# Mutating a nanobody against a putative small protein

Target, a putative small protein: MDINRNLSKEPESLFYYQPGDLVILKHAELNSPIMLVQEKVTRQFKQGGKICDMFKGMKCIWFDKNNVLQEAIFSTKDLQLYK

Starting nanobody, numbered sequentially: EVQLVESGGGLVQPGGSLRLSCAASGFTLDDSVMAWFRQAPGKEREGVSGIFPRVGLPYYADSVKGRFTISSDNAKNTVYLQMNSLRPEDTAVYYCARYDLSSSSSSSILEFQYWGKGTLVTVSS

This is the structural model for those sequences.
């Protein structure tokens, strides 16, 4: 049984961004900061006595309106390239 | 050994301009988030402007937006802060700071790890 179905739901080409990409949030683009993609995030879990990796999202960093450095992990479906 | 050396501070009249420089050594700007902070007497240190030098993306606090411009010259390993239309409330010690992108961990707080000693800016008539 394929335990990584959630990861396979995103096989359409680039289902995750690369470090250094500039991105914004799809649903808040009027107020979305431009963010820098830092890394892909995975989480380990056990299934059937084995350790598996599950894709959790893209870690992004940005400065908020008060110039405070922020980070968060976003699903790739919530992001779009800024360019 | 990471070093950050600020320069360009001084005394200037309201409405004047200054250009601060932060000369960096011991690391590549491409691996970094760089920022300017300031601290006025009796106040908490506050962020002024930041930049991702690898891509040249700048950020500004609302209080300085439109008056200050951050930039980097990656070949000279130097970050600049052009300060225009200076006001008395801009009087502060200005600090250059670095966040090392290559060593970032799952720490609960994003704090800049490296700081310069600061350069004093006084805006007074």
């Amino acid at each position: 049984m394929d335990i990584n179905r959630n990861l396979s739901k995103e096989p359409e080409s680039l289902f995750y961004y690369q470090p250094g990409d500039l991105v914004i949030l799809k649903h808040a683009e009027l107020n979305s900061p431009i963010m820098l993609v830092q890394e892909k995030v995975t989480r380990q879990f056990k299934q059937g006595g084995k350790i598996c990796d599950m894709f959790k999202g893209m870690k992004c960093i940005w400065f908020d309106k008060n110039n405070v450095l922020q980070e968060a992990i976003f699903s790739t479906k919530d992001l779009q390239l800024y360019k | 050994e990471v070093q950050l050396v600020e320069s360009g501070g001084g005394l200037v009249q309201p409405g004047g301009s200054l250009r601060l420089s932060c000369a960096a050594s011991g690391f590549t700007l491409d691996d970094s988030v760089m920022a300017w902070f300031r601290q006025a007497p009796g106040k908490e240190r506050e962020g002024v402007s930041g930049i991702f030098p690898r891509v040249g993306l700048p950020y500004y606090a609302d209080s300085v937006k439109g008056r200050f411009t951050i930039s980097s010259d990656n070949a000279k390993n130097t970050v600049y802060l052009q300060m225009n239309s200076l006001r008395p409330e801009d009087t502060a010690v200005y600090y250059c700071a670095r966040y090392d992108l290559s060593s970032s961990s799952s720490s609960s707080i994003l704090e800049f790890q490296y700081w310069g000693k600061g350069t004093l800016v006084t805006v007074s008539s």

All structures and outcomes here are predictions; none of these binders was made or assayed.

## 1. p.Phe52Trp

The first design enlarged the binder's CDR2 residue Phe52, which rested against target Leu36, Ile61, Trp62 and Phe63. Tryptophan scored far below the starting nanobody. No reliable binding pose emerged, suggesting that the double ring was too large for this hydrophobic patch.

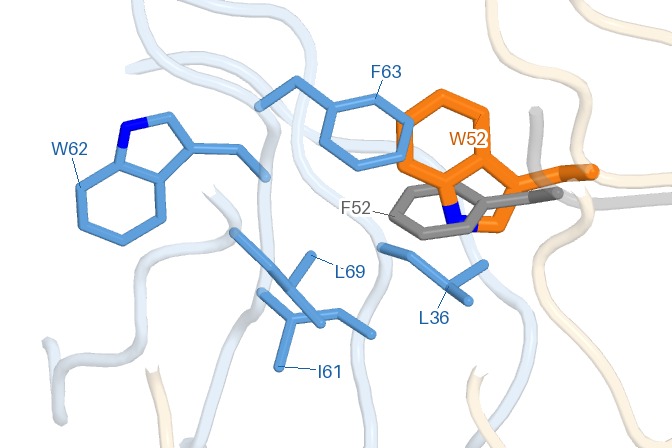
Binder p.Phe52Trp, old side chain gray and new orange, with target Leu36, Ile61, Trp62 and Phe63 in blue. Each close-up shows one of several predicted models, with close polar atoms joined by dashes; the text counts only contacts that most of the models share.

## 2. p.Ala35Ile

Ala35, a CDR1 residue touching target Phe63, became isoleucine. The design ranked worse. Its placement on the target was uncertain, perhaps because a side chain branching so near the backbone fitted poorly.

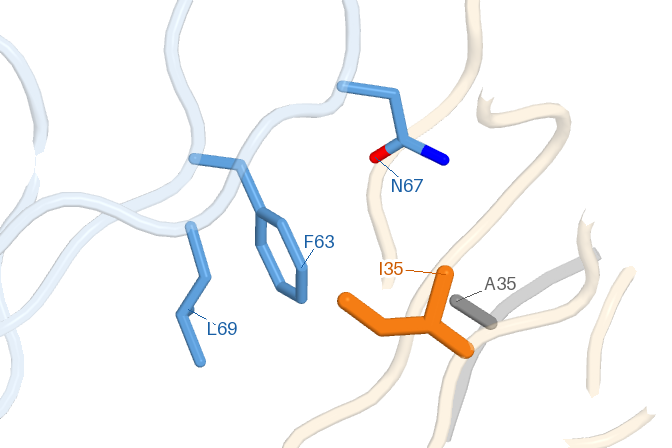
Binder p.Ala35Ile beside target Phe63, Asn67 and Leu69.

## 3. p.Val55Met

In CDR2, Val55 only grazed target Gly20, Leu22 and Leu36. Methionine was predicted to be deleterious. The complex had no dependable pose, which those faint contacts did little to explain.

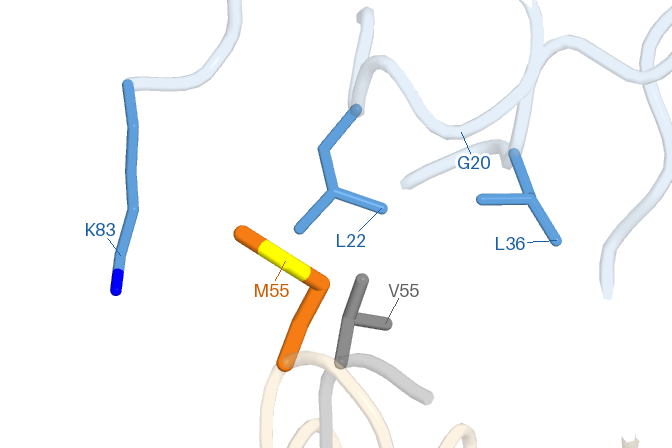
Binder p.Val55Met near target Gly20, Leu22 and Leu36.

## 4. p.Gly50His

Histidine replaced CDR2's Gly50, whose backbone hydrogen-bonded to target Asn67. This ranked far worse, with no convincing pose. There may have been no room for a ring.

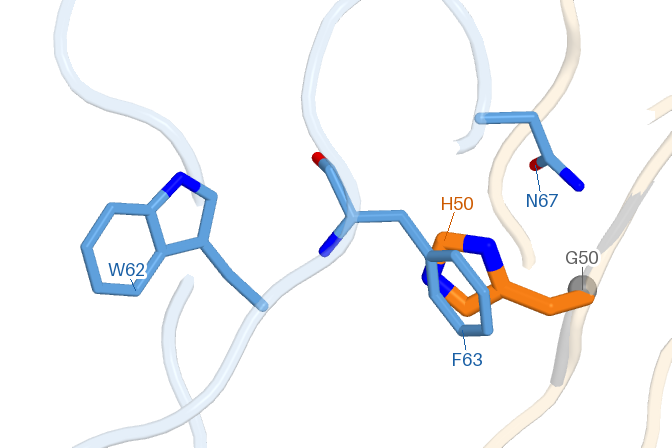
Binder p.Gly50His, overlaid on the earlier pose, with target Trp62, Phe63 and Asn67.

## 5. p.Ala35Asn

Binder Ala35, against target Phe63, next became asparagine. The mutation was predicted to be neutral. Asn35 kept that contact and added a hydrogen bond to target Asn67, whose value may have been offset by the cost of stripping water from an amide. Alanine stayed.

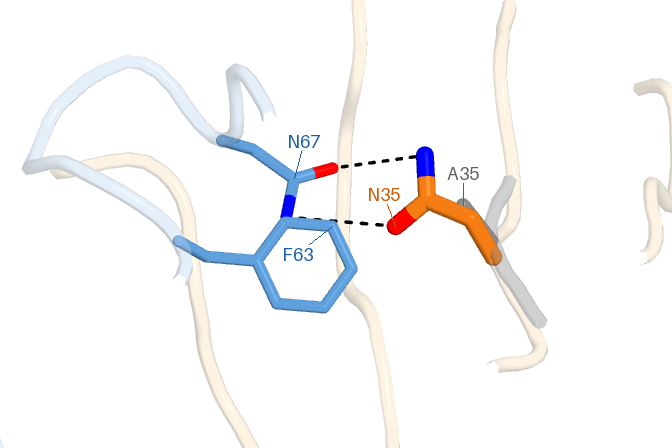
Binder p.Ala35Asn with target Phe63 and Asn67.

## 6. p.Ser107Tyr

Ser107 in CDR3, which brushed target Glu71, became tyrosine. The design scored about level with the start and was not kept. The ring likewise only skimmed Glu71, apparently finding no surface to cover, and binder Ala35 lost contact with target Phe63.

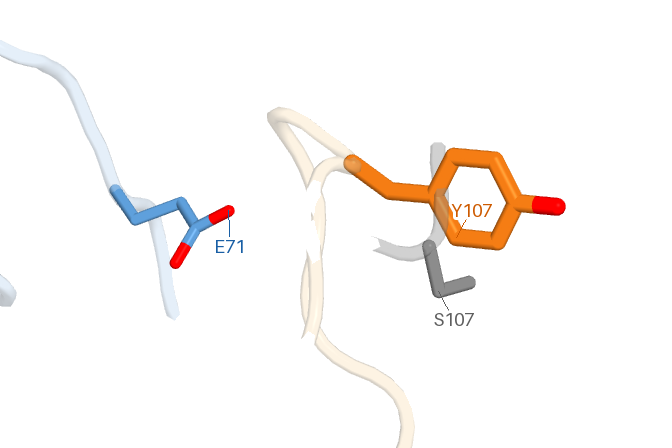
Binder p.Ser107Tyr near target Glu71, with the old binder overlaid on the new pose.

## 7. p.Gly50Asn, p.Ile51Leu and p.Tyr59Asp

Three CDR2 residues changed together. Gly50 had bonded to target Asn67, Ile51 had grazed target Phe63, and Tyr59 had lain against target Trp62 and Phe63 while hydrogen-bonding to the Ile34 backbone. The combination ranked far worse. No trustworthy pose emerged, and no single mutation could be blamed.

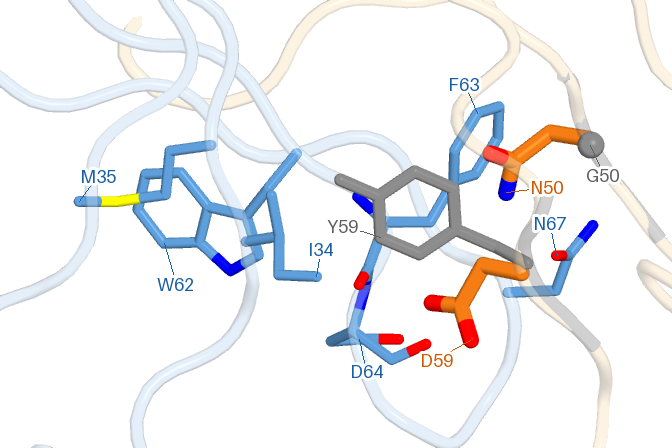
Binder p.Tyr59Asp and p.Gly50Asn, overlaid on the earlier pose, with target Ile34, Trp62, Phe63 and Asn67.

## 8. p.Gly50Thr, p.Val55Ile and p.Tyr59Met

This design again replaced binder Gly50 and Tyr59, by target Asn67 and Phe63, along with Val55 near target Leu22. It scored far below the start and could not be placed reliably. Losing glycine was a plausible cause, though not isolated here.

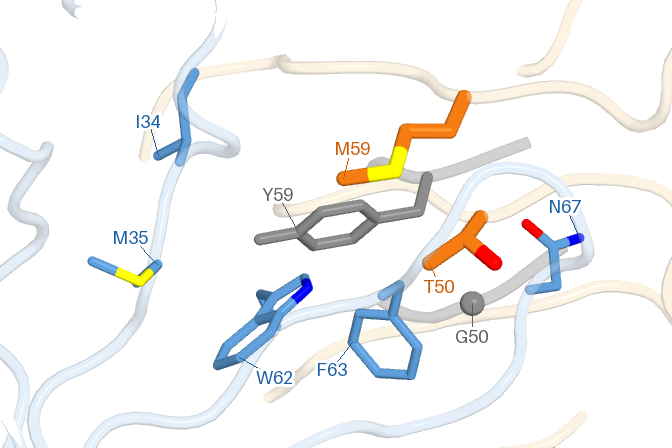
Binder p.Tyr59Met and p.Gly50Thr with target Ile34, Trp62, Phe63 and Asn67.

## 9. p.Gly50Ser

Serine alone replaced binder Gly50, the backbone partner of target Asn67. It was predicted to be strongly deleterious, leaving the pose unresolved. Since even a small side chain fared badly, the position probably needed glycine's compactness or backbone freedom.

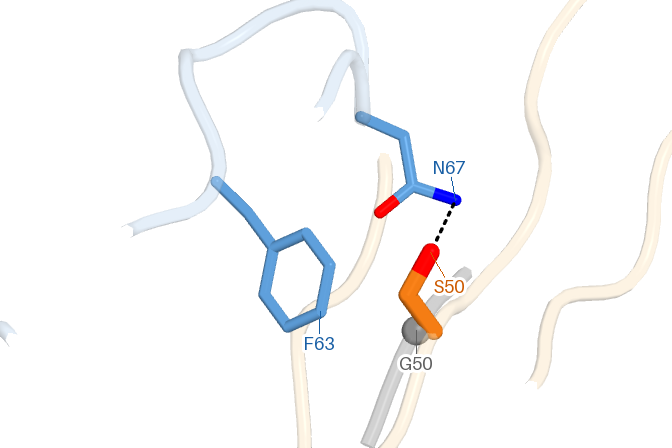
Binder p.Gly50Ser beside target Phe63 and Asn67.

## 10. p.Phe52Val

Valine removed the ring that binder Phe52 laid across target Leu36, Ile61, Trp62 and Phe63. The design ranked far worse, without a credible pose. Together with tryptophan's result, this suggested that the patch required a particular shape as well as hydrophobicity.

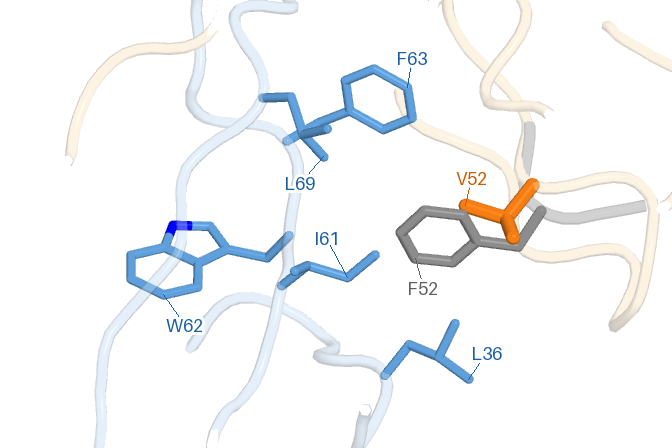
Binder p.Phe52Val among target Leu36, Ile61, Trp62 and Phe63.

## 11. p.Leu110Gln

Leu110 in CDR3, resting on target Leu69 and Glu71, became glutamine. This scored above the start and became the current lead. Gln110 contacted target Val68, while neighboring binder Ile109 gained packing against target Ile61, Leu69 and Gln70. The benefit may therefore have come from the loop settling differently along the target strand.

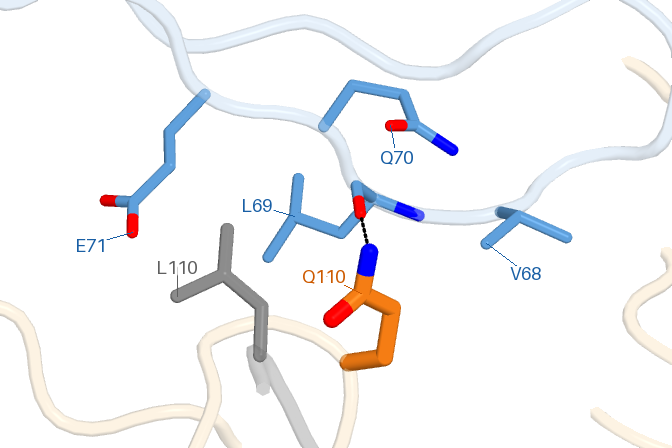
Binder p.Leu110Gln along target Val68, Leu69, Gln70 and Glu71.

## 12. p.Phe52Tyr, p.Leu101Arg and p.Ile109Leu

In the current lead, binder Phe52 covered its hydrophobic patch, Leu101 touched target Ile61, and Ile109 met target Ile61 and Leu69 through Glu71. Mutating all three ranked far worse. The pose became uncertain. Burying a hydroxyl or a charge could have been costly, but the effects were inseparable.

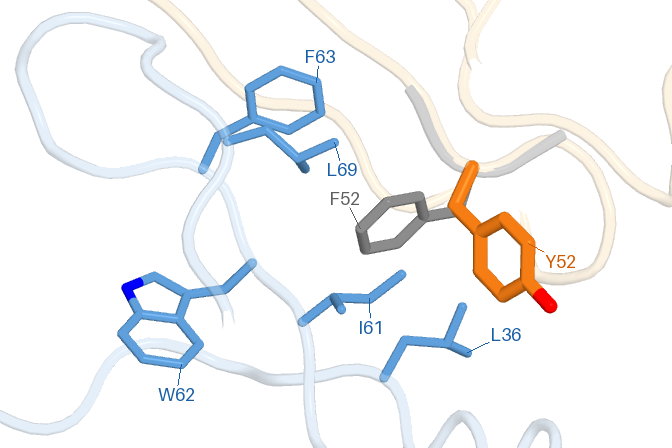
Binder p.Phe52Tyr, overlaid on the earlier pose, with target Leu36, Ile61, Trp62 and Phe63.

## 13. p.Arg54Ser, p.Ser108Gly and p.Ile109Thr

Binder Arg54 had skimmed target Pro19 and Gly20, Ser108 had no consistent partner, and Ile109 lay against target Ile61 and Leu69 through Glu71. The triple mutation was predicted to be beneficial and was carried forward with Gln110.

Ser54 made no lasting contact, but Gly108 formed a backbone-to-backbone hydrogen bond with target Glu71. Thr109 touched target Val68 and hydrogen-bonded to Gln70, including through the backbone. Binder Tyr99 gained contact with target Ile61, and Leu101 with target Gln38. Meanwhile, binder Ala35 left target Phe63, and Ser49 and Gly50 lost their bonds to target Asn67. Closer pairing of CDR3 with the target strand plausibly outweighed these losses, though no mutation could be credited alone.

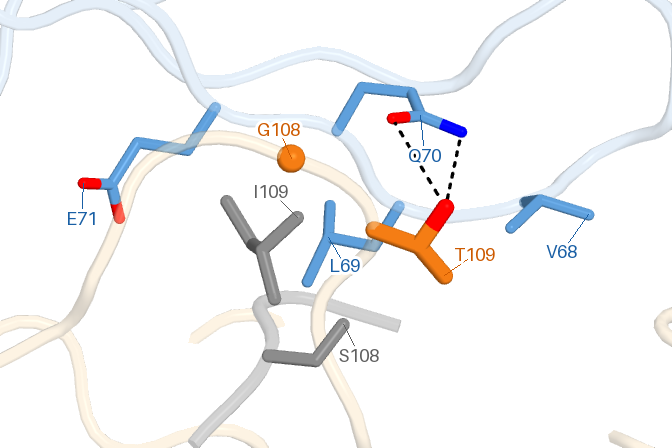
Binder p.Ile109Thr and p.Ser108Gly along target Val68 through Glu71, with the old binder overlaid on the new pose.

## 14. p.Ser105Arg

Arginine replaced CDR3's Ser105, which hydrogen-bonded to target Glu71. The design ranked about even with the current lead, so serine stayed. Despite their opposite charges, Arg105 hardly reached Glu71; the contacts did not explain why losing the bond cost so little.

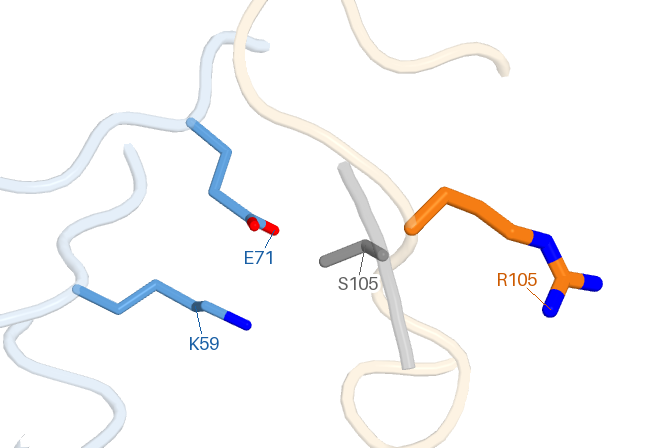
Binder p.Ser105Arg near target Lys59 and Glu71.

## 15. p.Ser107Asn, p.Gly108Ala and p.Phe112Ser

Within CDR3, Ser107 brushed target Glu71 through Ile73, Gly108 paired with the Glu71 backbone, and Phe112 leaned on target Phe63 and Leu69. Their joint replacement scored below the current lead. Asn107 only grazed Glu71, while Ala108 and Ser112 held no stable contacts. Losing the backbone bond, the aromatic packing or both probably mattered, even though earlier bonds to target Asn67 returned.

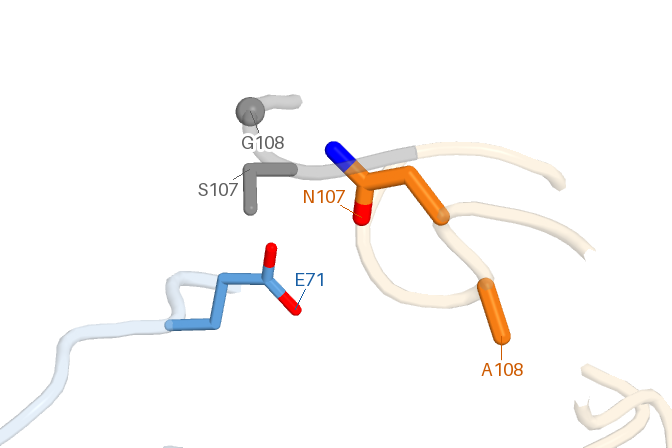
Binder p.Gly108Ala and p.Ser107Asn near target Glu71, with the old binder overlaid on the new pose.

## 16. p.Gln110Gly

Binder Gln110 by now shared a backbone hydrogen bond with target Leu69 and lay against Leu69 and Glu71. Glycine ranked worse. It only brushed those residues, and hydrogen bonds from binder Ser105 and Thr109 to the target vanished too. Added flexibility may have loosened the loop.

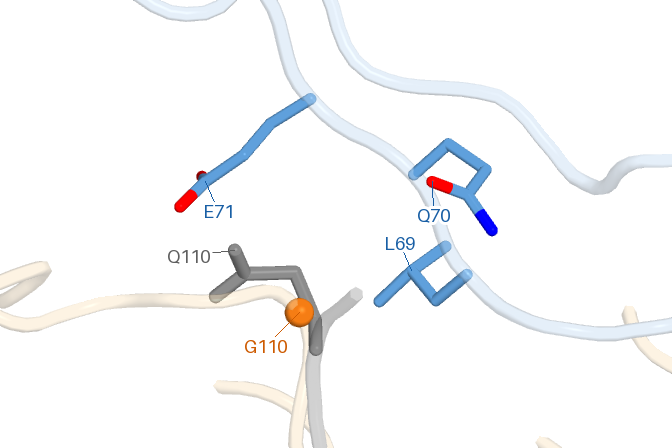
Binder p.Gln110Gly beside target Leu69, Gln70 and Glu71.

## 17. p.Tyr59Ser

Binder Tyr59, which touched target Phe63 and bonded to the Ile34 backbone, became serine. The design ranked better and took over as the current lead. Ser59 retained the Phe63 contact and hydrogen-bonded to target Asn67 instead. A short polar side chain seemingly suited this spot, re-engaging a partner released in design 13.

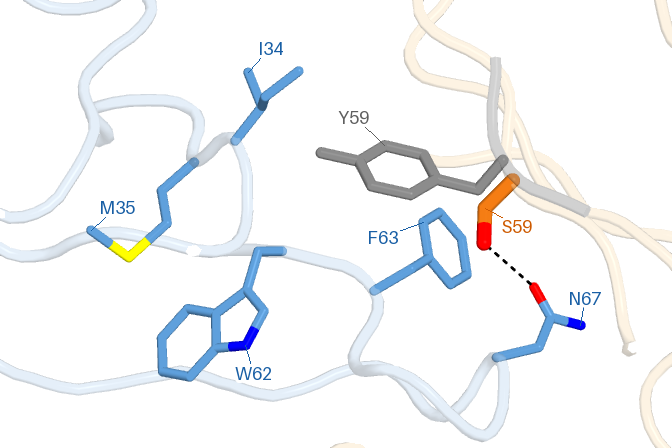
Binder p.Tyr59Ser with target Ile34, Phe63 and Asn67.

## 18. p.Val55Pro

Proline replaced binder Val55, now nestled against target Leu22 and Leu36. The mutation was predicted to be strongly deleterious. Pro55 kept only Leu22, and binder Tyr99 lost a hydrogen bond to target Glu71. Proline's constrained backbone may have distorted CDR2.

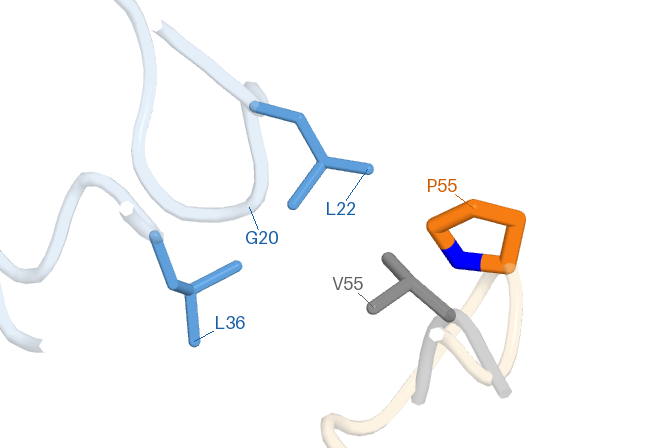
Binder p.Val55Pro near target Gly20, Leu22 and Leu36.

## What the predictions favor

Design 17 was best overall, combining p.Arg54Ser, p.Tyr59Ser, p.Ser108Gly, p.Ile109Thr and p.Leu110Gln. It ranked far better than the start, with moderate confidence in its predicted interface.

Final sequence: EVQLVESGGGLVQPGGSLRLSCAASGFTLDDSVMAWFRQAPGKEREGVSGIFPSVGLPSYADSVKGRFTISSDNAKNTVYLQMNSLRPEDTAVYYCARYDLSSSSSSGTQEFQYWGKGTLVTVSS

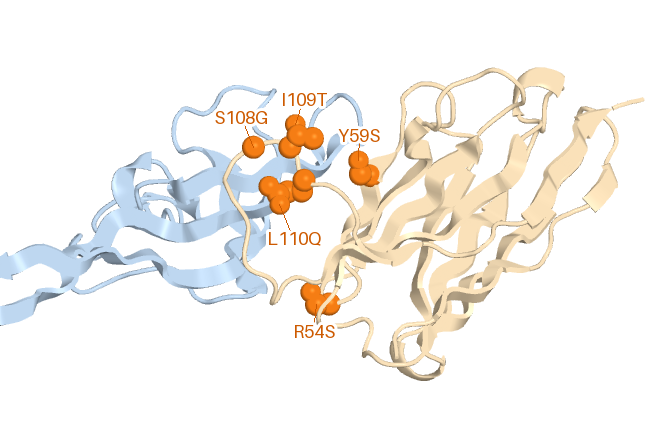
The final complex, target pale blue and binder pale orange, with mutated side chains as orange spheres.

The predictions favored hydrophobic cover for target Leu36, Ile61, Phe63 and Leu69, supplied by binder Phe52 together with Val33, Tyr99, Leu101 and Phe112. Binder Val55 and Leu57 extended that cover to target Leu22 and Ile34.

They also favored a CDR3 hydrogen-bonded along target Leu69 through Glu71, with glycine at binder position 108 and polar threonine and glutamine at 109 and 110. With that loop in place, a small hydroxyl side chain at binder position 59 suited target Asn67.

The binder changes to avoid were adding a side chain at 50, resizing Phe52, and placing isoleucine at 35, methionine or proline at 55, or glycine at 110. The larger residues tried alone at 105 and 107 brought no predicted gain.